Interviewer: The binder covers a mostly helical patch, mixing hydrophobic and charged side chains, near the C-terminus of a helix-hairpin-helix domain-containing protein from Deinococcus.

The target is: MPGRTMTRPGMPMMKLAVNIAPETQIAAVPGVGPKLAAAVVHARPFRNSADLIRRVKGIGPKNYVKLGLDRVFTS

The starting antibody Fv is: VH: QVQLVQSGAEVKKPGASVKVSCKASGYISTSAFFHWVRQAPGQRLEWMGWILPKLGVTRYSQKFQDRVTITRDTSTTTAYMELSSLRSEDTAVYYCALDYYDDSGYSNFIWGQGTMVTVSS VL: DIVMTQSPDSLAVSLGERATINCKSSQSLLDSDDGNNELAWYQQKPGQPPNLLIYWGSTRASGVPDRFSGSGSGTDFTLTISSLQAEDVAVYYCHQNFDDQSTFGGGTKVEIK

Here is the predicted structure of the unmutated complex.
Amino acid sequence: MPGRTMTRPGMPMMKLAVNIAPETQIAAVPGVGPKLAAAVVHARPFRNSADLIRRVKGIGPKNYVKLGLDRVFTS
Amino acid sequence: QVQLVQSGAEVKKPGASVKVSCKASGYISTSAFFHWVRQAPGQRLEWMGWILPKLGVTRYSQKFQDRVTITRDTSTTTAYMELSSLRSEDTAVYYCALDYYDDSGYSNFIWGQGTMVTVSS
Amino acid sequence: DIVMTQSPDSLAVSLGERATINCKSSQSLLDSDDGNNELAWYQQKPGQPPNLLIYWGSTRASGVPDRFSGSGSGTDFTLTISSLQAEDVAVYYCHQNFDDQSTFGGGTKVEIK
């Protein structure tokens, strides 16, 4: 996903309850898009962020941080 | 304006362990990785591993994975590297480096001052 | 693990002449998500931590003189110092941050001939 400069310091963060949020809302997160959003929805529910990283294809520790998902997704 | 301050130099005997600390001061709005990189005198840089403190996730170099443990204290923004079963060839400067993404999306390493560990009988 | 191989191990160059350092990775460093190569070049002088010169294979870091340039993509990368200055005597490292690991090349010592 090109353009992964995500949340700026000091800007309000959009929070999404990752286990229940609509797929369209997940896809709207900057840098995520429909492919990753579908992968997230397919793999839920998650026990925590480490579980999400382990089970969602296309999300690992580095791009989880790079995309700002550590501040956007809640469980 | 983030700074990394490492613990002081250590002198150890073969077979002992050493634990080096690295404290980040200043504000980082995103999660960051703490890396540990060592350099023996006159030798190349060797990456040892990293920790992502927010999640407690670690990764280790194959060379060190049997002897290195990286931990953190999230309340003080401090990472620790412990190397066990020390040998004379472990004599090196041990650096921590903070790896975080800026507004442009590139990874920006901020280096600590280094910690000299000397292993001698 | 991704292996980073630098050549040459050492290089002697006359002042004002071009220095060229090569780096090869055992796997492509091109991040398909953003199109950037996760390859950096560092300069290290004795007693100091490394200093970033180039990131994303070819992007000069802030404050780095124009004589430093990076090129290449995928697995083959080059650092060029177009006109070597006395202060450029150092060891240069390529560095990958692509996979779950983060590895350095063996270094290239650059000296004045």
């Amino acid at each position: 996903m090109p353009g992964r400069t995500m949340t700026r310091p000091g800007m309000p963060m959009m929070k999404l309850a990752v286990n229940i949020a609509p797929e369209t809302q997940i896809a709207a997160v900057p840098g995520v898009g429909p492919k990753l959003a579908a992968a997230v929805v397919h793999a839920r529910p998650f026990r925590n962020s480490a579980d999400l990283i382990r089970r969602v294809k296309g999300i690992g520790p580095k791009n989880y941080v790079k995309l700002g998902l550590d501040r956007v997704f809640t469980s | 304006q983030v700074q990394l301050v490492q613990s002081g130099a250590e002198v150890k005997k073969p077979g002992a362990s050493v634990k080096v600390s690295c404290k980040a001061s200043g504000y980082i709005s995103t999660s960051a990785f703490f890396h540990w990189v060592r350099q023996a005198p006159g030798q190349r840089l060797e990456w040892m591993g990293w920790i992502l403190p927010k999640l407690g996730v670690t990764r280790y170099s194959q060379k060190f994975q049997d002897r290195v443990t990286i931990t953190r204290d999230t309340s003080t923004t401090t990472a620790y590297m412990e190397l066990s079963s020390l040998r004379s060839e472990d004599t090196a400067v041990y650096y921590c480096a903070l790896d975080y993404y800026d507004d442009s999306g590139y990874s920006n390493f901020i280096w600590g001052q280094g910690t000299m560990v000397t292993v001698s009988s | 693990d991704i292996v980073m191989t630098q050549s040459p191990d050492s290089l002697a160059v006359s002042l004002g002449e071009r220095a060229t350092i090569n780096c090869k990775s055992s796997q492509s460093l091109l991040d398909s998500d953003d199109g950037n190569n996760e390859l950096a070049w560092y300069q290290q002088k004795p007693g100091q931590p490394p200093n970033l010169l180039i990131y994303w294979g070819s992007t000069r870091a802030s404050g780095v003189p124009d004589r430093f340039s990076g090129s290449g993509s995928g697995t083959d990368f080059t650092l060029t110092i177009s006109s070597l200055q006395a202060e450029d005597v150092a060891v240069y490292y390529c560095h990958q941050n692509f996979d779950d690991q983060s590895t350095f090349g063996g270094g290239t010592k650059v000296e004045i001939k």

How should we read the results?

Designer: Every structure and binding outcome here is computed rather than measured. H: and L: mark the antibody's heavy and light chains, each numbered sequentially, and unprefixed residues are the target's.

Interviewer: Round one is H:W50F, in CDR-H2, where tryptophan rests against P61. Good or bad for binding?

Designer: Very good, by prediction, so it becomes the parent sequence. The pose shifts and phenylalanine touches both P61 and K62. H:V57 reaches A50, H:R59 meets P61 and H:D99 pairs with K62, though L:Q101 loses a hydrogen bond. The smaller ring probably lets the target settle closer.

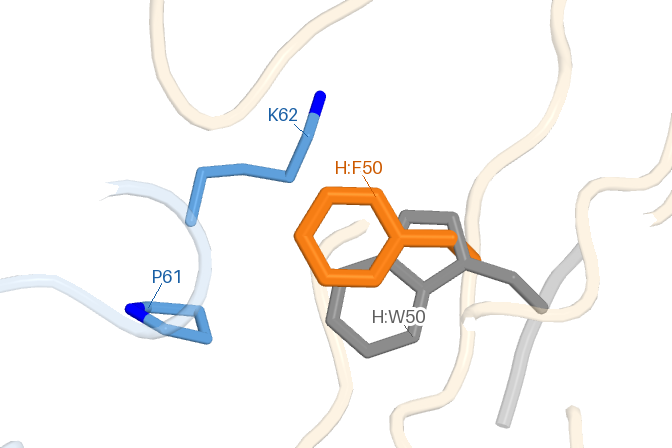
H:W50F beside P61 and K62, with the old side chain gray, the new one orange and target residues blue. Only one of the repeated predictions is pictured each time, with dashes for its possible hydrogen bonds; the description keeps to bonds found in a majority of the models.

Interviewer: H:D99R replaces that CDR-H3 aspartate, salt-bridged to K62. How would you classify the effect?

Designer: Predicted binding decreases. Arginine finds no stable partner, and L:D100 loses its backbone bond to K62, although L:Q101 regains one. Positive charge is probably unwelcome near this lysine.

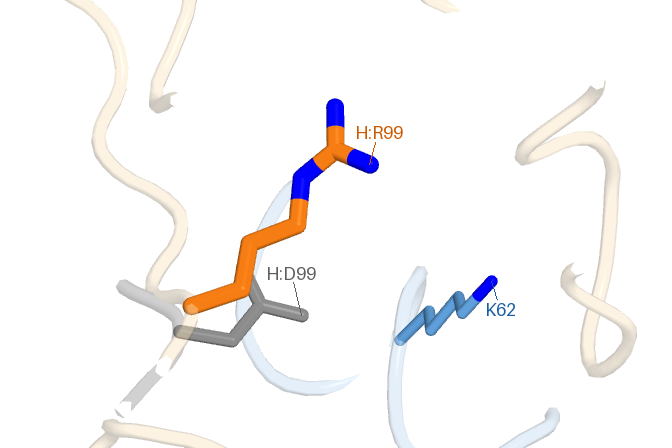
H:D99R with K62.

Interviewer: H:Y101Q comes with L:D100H. The CDR-H3 tyrosine lies against V65 and K66; the CDR-L3 aspartate touches G60 and P61 and bonds to K62's backbone. Does the variant retain, exceed or fall short of the parent sequence's binding?

Designer: It is predicted to fall far short. No reliable pose emerges, and either edit could be responsible.

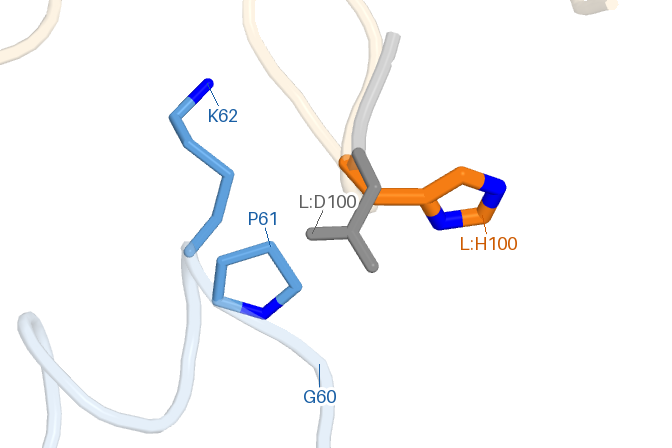
L:D100H laid onto the earlier pose, with G60, P61 and K62.

Interviewer: H:F50G removes the ring touching P61 and K62. Is that expected to enhance or reduce affinity?

Designer: To reduce it sharply, with no dependable pose. Glycine presumably leaves a hollow where the ring supported the proline.

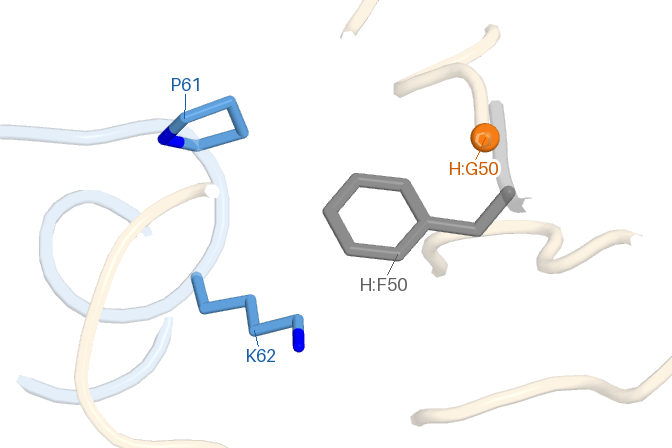
H:F50G with P61 and K62.

Interviewer: In CDR-H1, H:F33 contacts P61, K62 and V65. If we make H:F33Y, do we lose affinity?

Designer: Yes, predicted affinity falls steeply, and the binder cannot be placed with confidence. The only addition is a hydroxyl, so this spot may lack room or a polar partner for it.

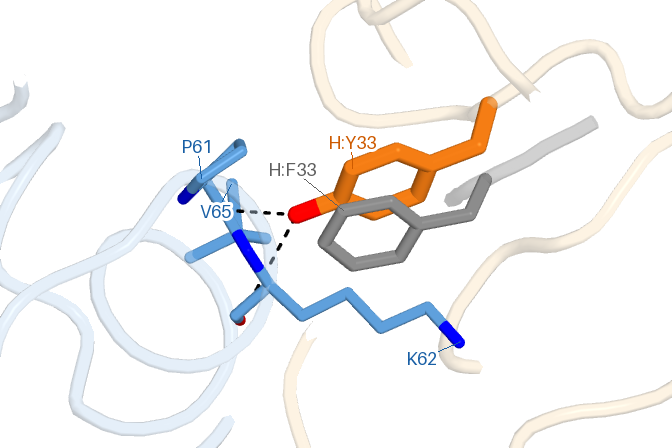
H:F33Y with P61, K62 and V65.

Interviewer: L:E38Q alters a CDR-L1 salt bridge to K66, and L:S102D a serine without steady contact. Good or bad?

Designer: Neither, in the prediction, and the parent sequence stays. In a shifted pose, glutamine bonds to G3's backbone, while aspartate touches M1 and pairs with K62. H:D99 loses K62, and H:Y101 leaves V65 and K66. The gains and losses seem to cancel.

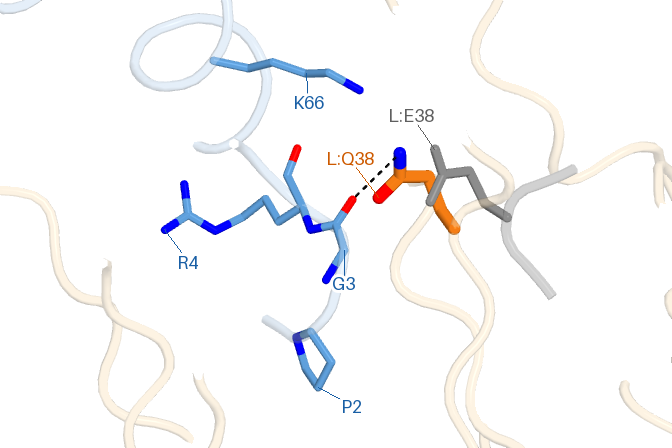
L:E38Q with P2, G3, R4 and K66.

Interviewer: Take H:S31R with H:P53L. The CDR-H1 serine touches V65 and hydrogen-bonds to D70; the CDR-H2 proline has no steady contact. What happens to binding?

Designer: It is predicted to increase, and both edits carry forward. Arginine forms a salt bridge with D70, bonds to V65's backbone and lies against V65 and R71. That apparently outweighs R71's like charge and the loss of H:D99's salt bridge. Leucine makes no steady contact, but could contribute indirectly.

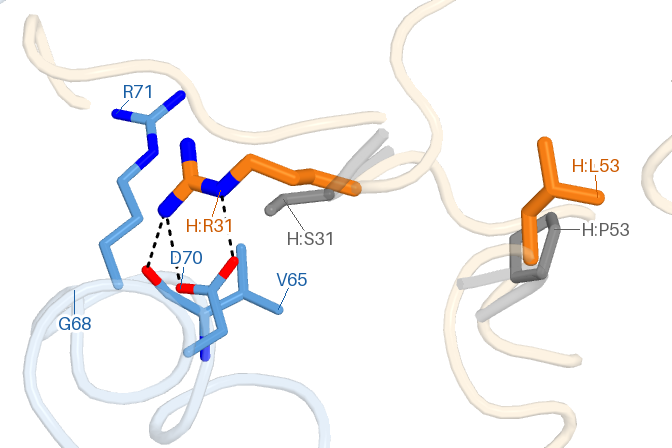
H:S31R and H:P53L with V65, G68, D70 and R71.

Interviewer: H:R31S reverts that arginine, alongside L:D99S, at a CDR-L3 residue with a backbone bond to K62. How does this compare with the parent sequence?

Designer: It falls far short in predicted binding. H:S31 keeps only a hydrogen bond to D70, and L:S99 merely grazes K62. H:K54 also loses its D70 salt bridge, and H:Y101 leaves K66. Weakening both sides of the patch probably adds up.

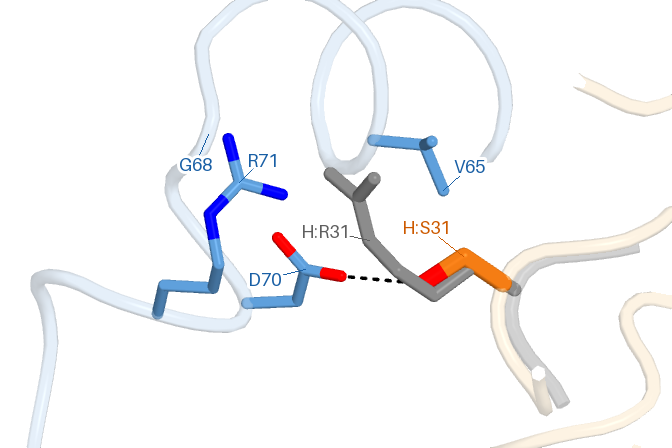
H:R31S with V65, G68, D70 and R71.

Interviewer: Now H:R31S, at the same V65, D70 and R71 site, joins L:D33N, where a CDR-L1 aspartate brushes G31 and L67. Enhancing or reducing?

Designer: Expected to be reducing. Serine touches V65 and bonds to D70, but neither it nor H:K54 forms a salt bridge there. Asparagine brushes the same residues as before, so the reversion is the likelier cause.

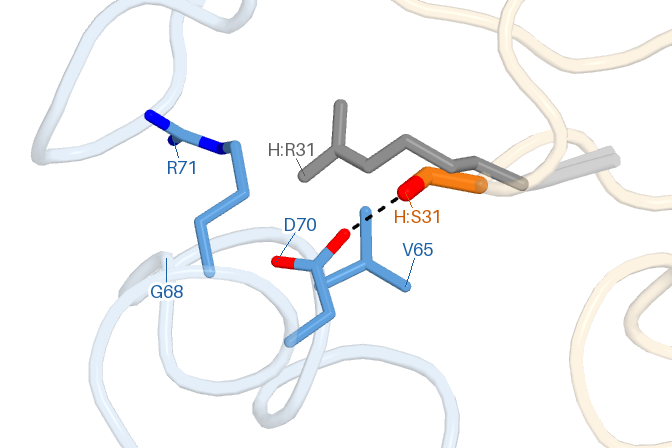
H:R31S beside V65, G68, D70 and R71.

Interviewer: H:F33L replaces the ring against P61, K62 and V65, and L:N97R a CDR-L3 asparagine bonded to K62 through backbone and side chain. Do we lose affinity?

Designer: Yes, modelled affinity falls. Leucine hardly reaches K62, and arginine keeps only the backbone bond. H:L52 gains contact with P61, but that seems insufficient compensation.

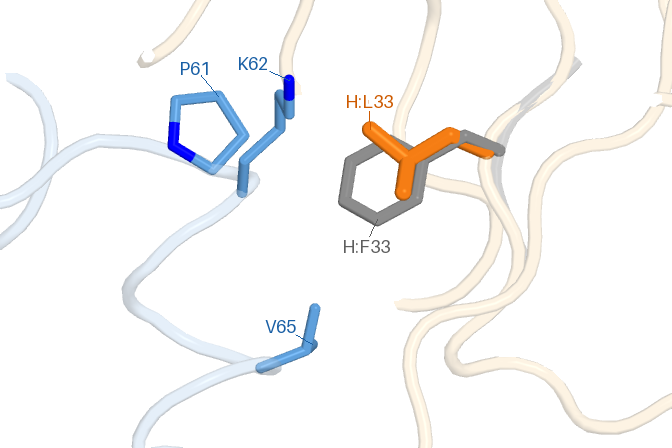
H:F33L with P61, K62 and V65.

Interviewer: H:F50Y and H:R59K change CDR-H2 residues that both touch P61, the ring also touching K62. Good or bad?

Designer: Bad, according to the prediction. Both keep their contacts, but the pose shifts, costing L:N97 its backbone bond to K62 and L:D100 its contact with P61. Even conservative edits here may misalign the light chain.

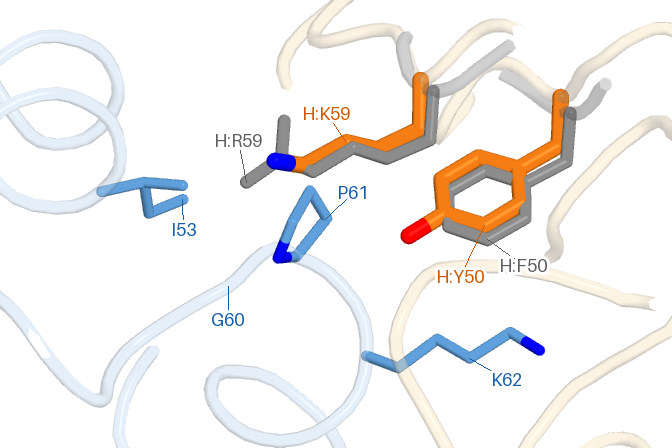
H:F50Y and H:R59K with I53, G60, P61 and K62.

Interviewer: H:R31N alone replaces the arginine spanning V65, D70 and R71. Is binding increased, decreased or unchanged?

Designer: Greatly decreased, as computed. The pose moves, and asparagine touches V65 and hydrogen-bonds to D70 without the salt bridge or backbone bond. This isolates the arginine's value, which probably lies in its reach and charge.

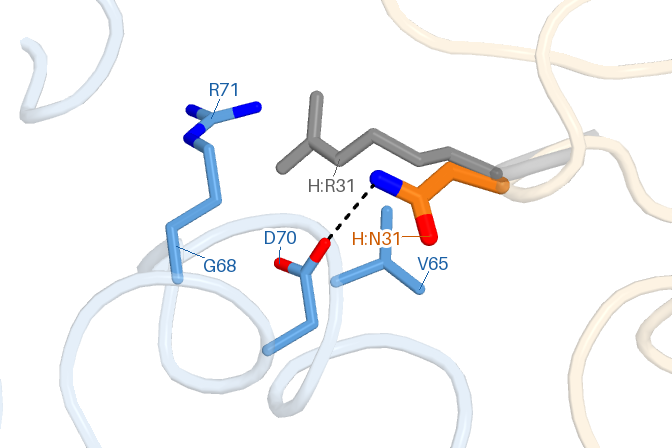
H:R31N with V65, G68, D70 and R71.

Interviewer: H:L55W changes a CDR-H2 leucine against S49 and Y64, and H:Y101N the tyrosine against K66. Does the pair match the parent sequence?

Designer: It is predicted to fall well short. Tryptophan keeps leucine's contacts and adds D70, but asparagine has no lasting contact. Losing the ring along the lysine's hydrocarbon stem may be costly, though tryptophan's bulk could also hurt.

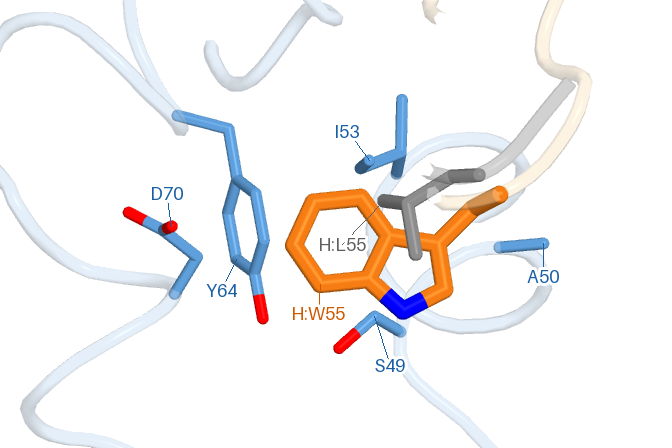
H:L55W with S49, A50, I53, Y64 and D70.

Interviewer: H:D103G replaces a CDR-H3 aspartate touching P9, and L:Q101Y a CDR-L3 glutamine grazing K62. Enhancing or reducing?

Designer: Expected to be enhancing, and both join the parent sequence. Glycine only skims R4 and tyrosine has no steady contact, while L:D33 takes over from L:E38 in pairing with K66. The edited residues' contacts don't explain the gain; the loops may simply sit better.

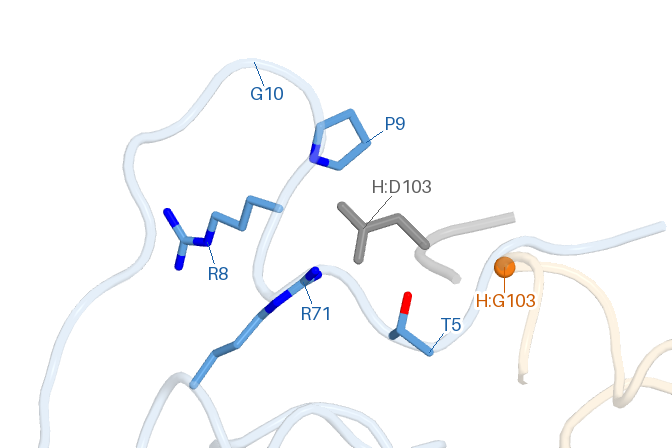
H:D103G with T5, R8, P9, G10 and R71.

Interviewer: H:R59 lies against P61. Does H:R59G cost affinity?

Designer: Yes, a great deal in the prediction. Glycine loses that contact, H:F33 leaves V65, H:F50 leaves K62, and H:K54 loses its bond to D70's backbone. H:Y106 and L:E38 gain contacts around K66, yet the arginine seems needed to brace the interface.

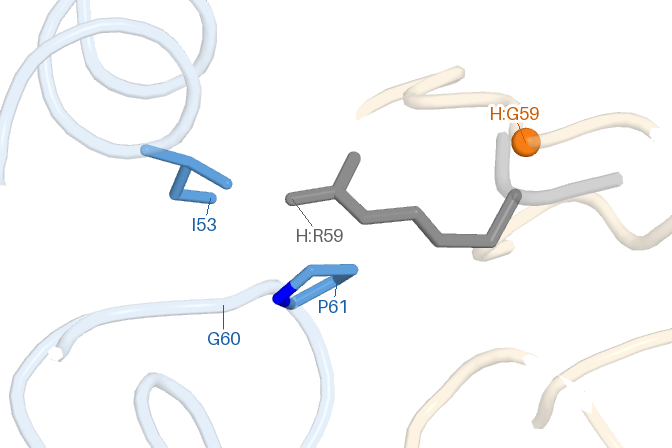
H:R59G with I53, G60 and P61.

Interviewer: H:V57I alters a CDR-H2 valine touching A50, I53 and P61. It comes with H:D99R, where the aspartate now lacks steady contact. Good or bad?

Designer: Predicted to be very bad. Isoleucine keeps the same partners and arginine finds none, while L:D33 leaves K66 and H:K54 loses its backbone bond to D70. H:D99R was unfavorable alone earlier, so isoleucine need not be at fault.

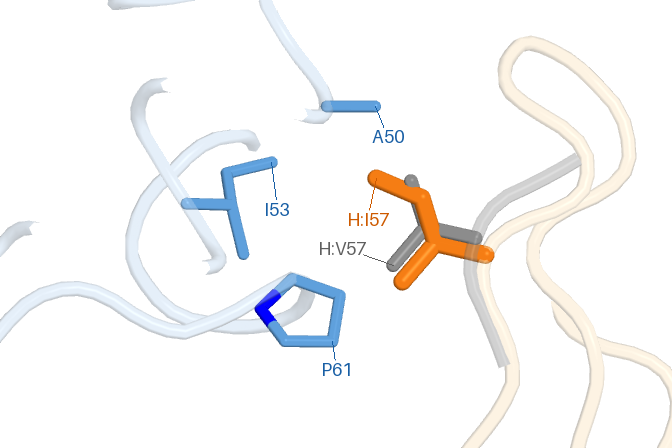
H:V57I with A50, I53 and P61.

Interviewer: H:F50G, at the ring against P61 and K62, is paired with H:L55I, at the leucine against S49 and Y64. What is the effect?

Designer: A large predicted decrease. Isoleucine preserves its contacts, but glycine makes none that last, and L:D33's salt bridge to K66 goes. H:L52 moves against P61, apparently without replacing the ring, the likelier loss given round four.

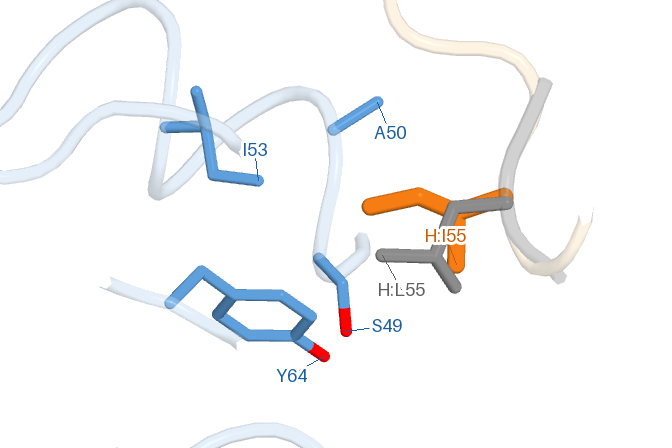
H:L55I with S49, A50, I53 and Y64.

Interviewer: H:R31K changes the arginine at V65, D70 and R71, and L:N97W the asparagine bonded to K62. Is binding retained?

Designer: It falls short in the model. Lysine keeps the D70 salt bridge but loses the bond to V65's backbone. Tryptophan lies against K62, keeping only the backbone bond, and H:F50, H:K54 and L:D33 each lose contacts. Charge alone may not replace arginine, though the edits cannot be separated.

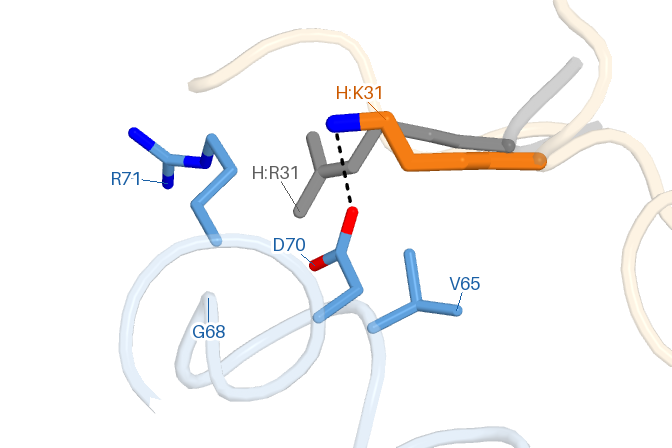
H:R31K with V65, G68, D70 and R71.

Interviewer: Which design comes out best?

Designer: The one carrying H:S31R, H:W50F, H:P53L, H:D103G and L:Q101Y. Its predicted binding is far better than the start's, and its interface is modelled confidently.

Its sequence is: VH: QVQLVQSGAEVKKPGASVKVSCKASGYISTRAFFHWVRQAPGQRLEWMGFILLKLGVTRYSQKFQDRVTITRDTSTTTAYMELSSLRSEDTAVYYCALDYYDGSGYSNFIWGQGTMVTVSS VL: DIVMTQSPDSLAVSLGERATINCKSSQSLLDSDDGNNELAWYQQKPGQPPNLLIYWGSTRASGVPDRFSGSGSGTDFTLTISSLQAEDVAVYYCHQNFDDYSTFGGGTKVEIK

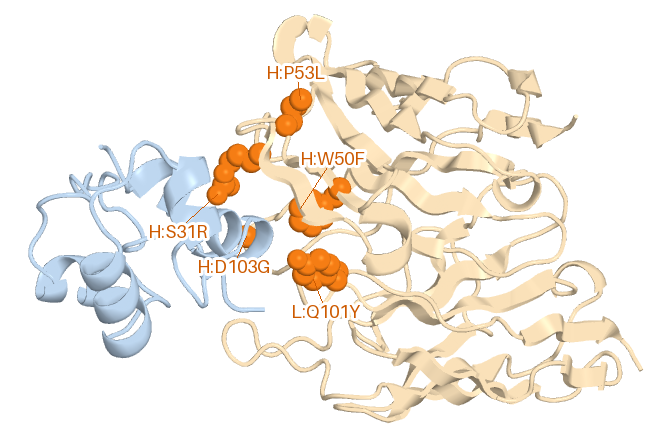
The whole final complex, target pale blue and binder pale orange, with side chains that differ from the start as orange spheres.

Interviewer: What does this target want from a binder?

Designer: The predictions favor phenylalanines at H:33 and H:50 around P61 and K62, with H:R59 bracing the proline. Aliphatic side chains at H:52, H:55 and H:57 cover V65, Y64 and I53. D70 is best met by arginine at H:31, supported by H:K54. K66 suits the H:Y101 ring and the acidic L:D31 and L:D33, while K62 takes hydrogen bonds from L:N97, L:D99, L:D100 and H:Y106.

The predictions argue against glycine at H:50 or H:59, tryptophan at H:50, tyrosine at H:33, a short neutral residue at H:31 and arginine at H:99. Replacing H:Y101 or L:N97 also looks risky, though that evidence comes only from paired edits.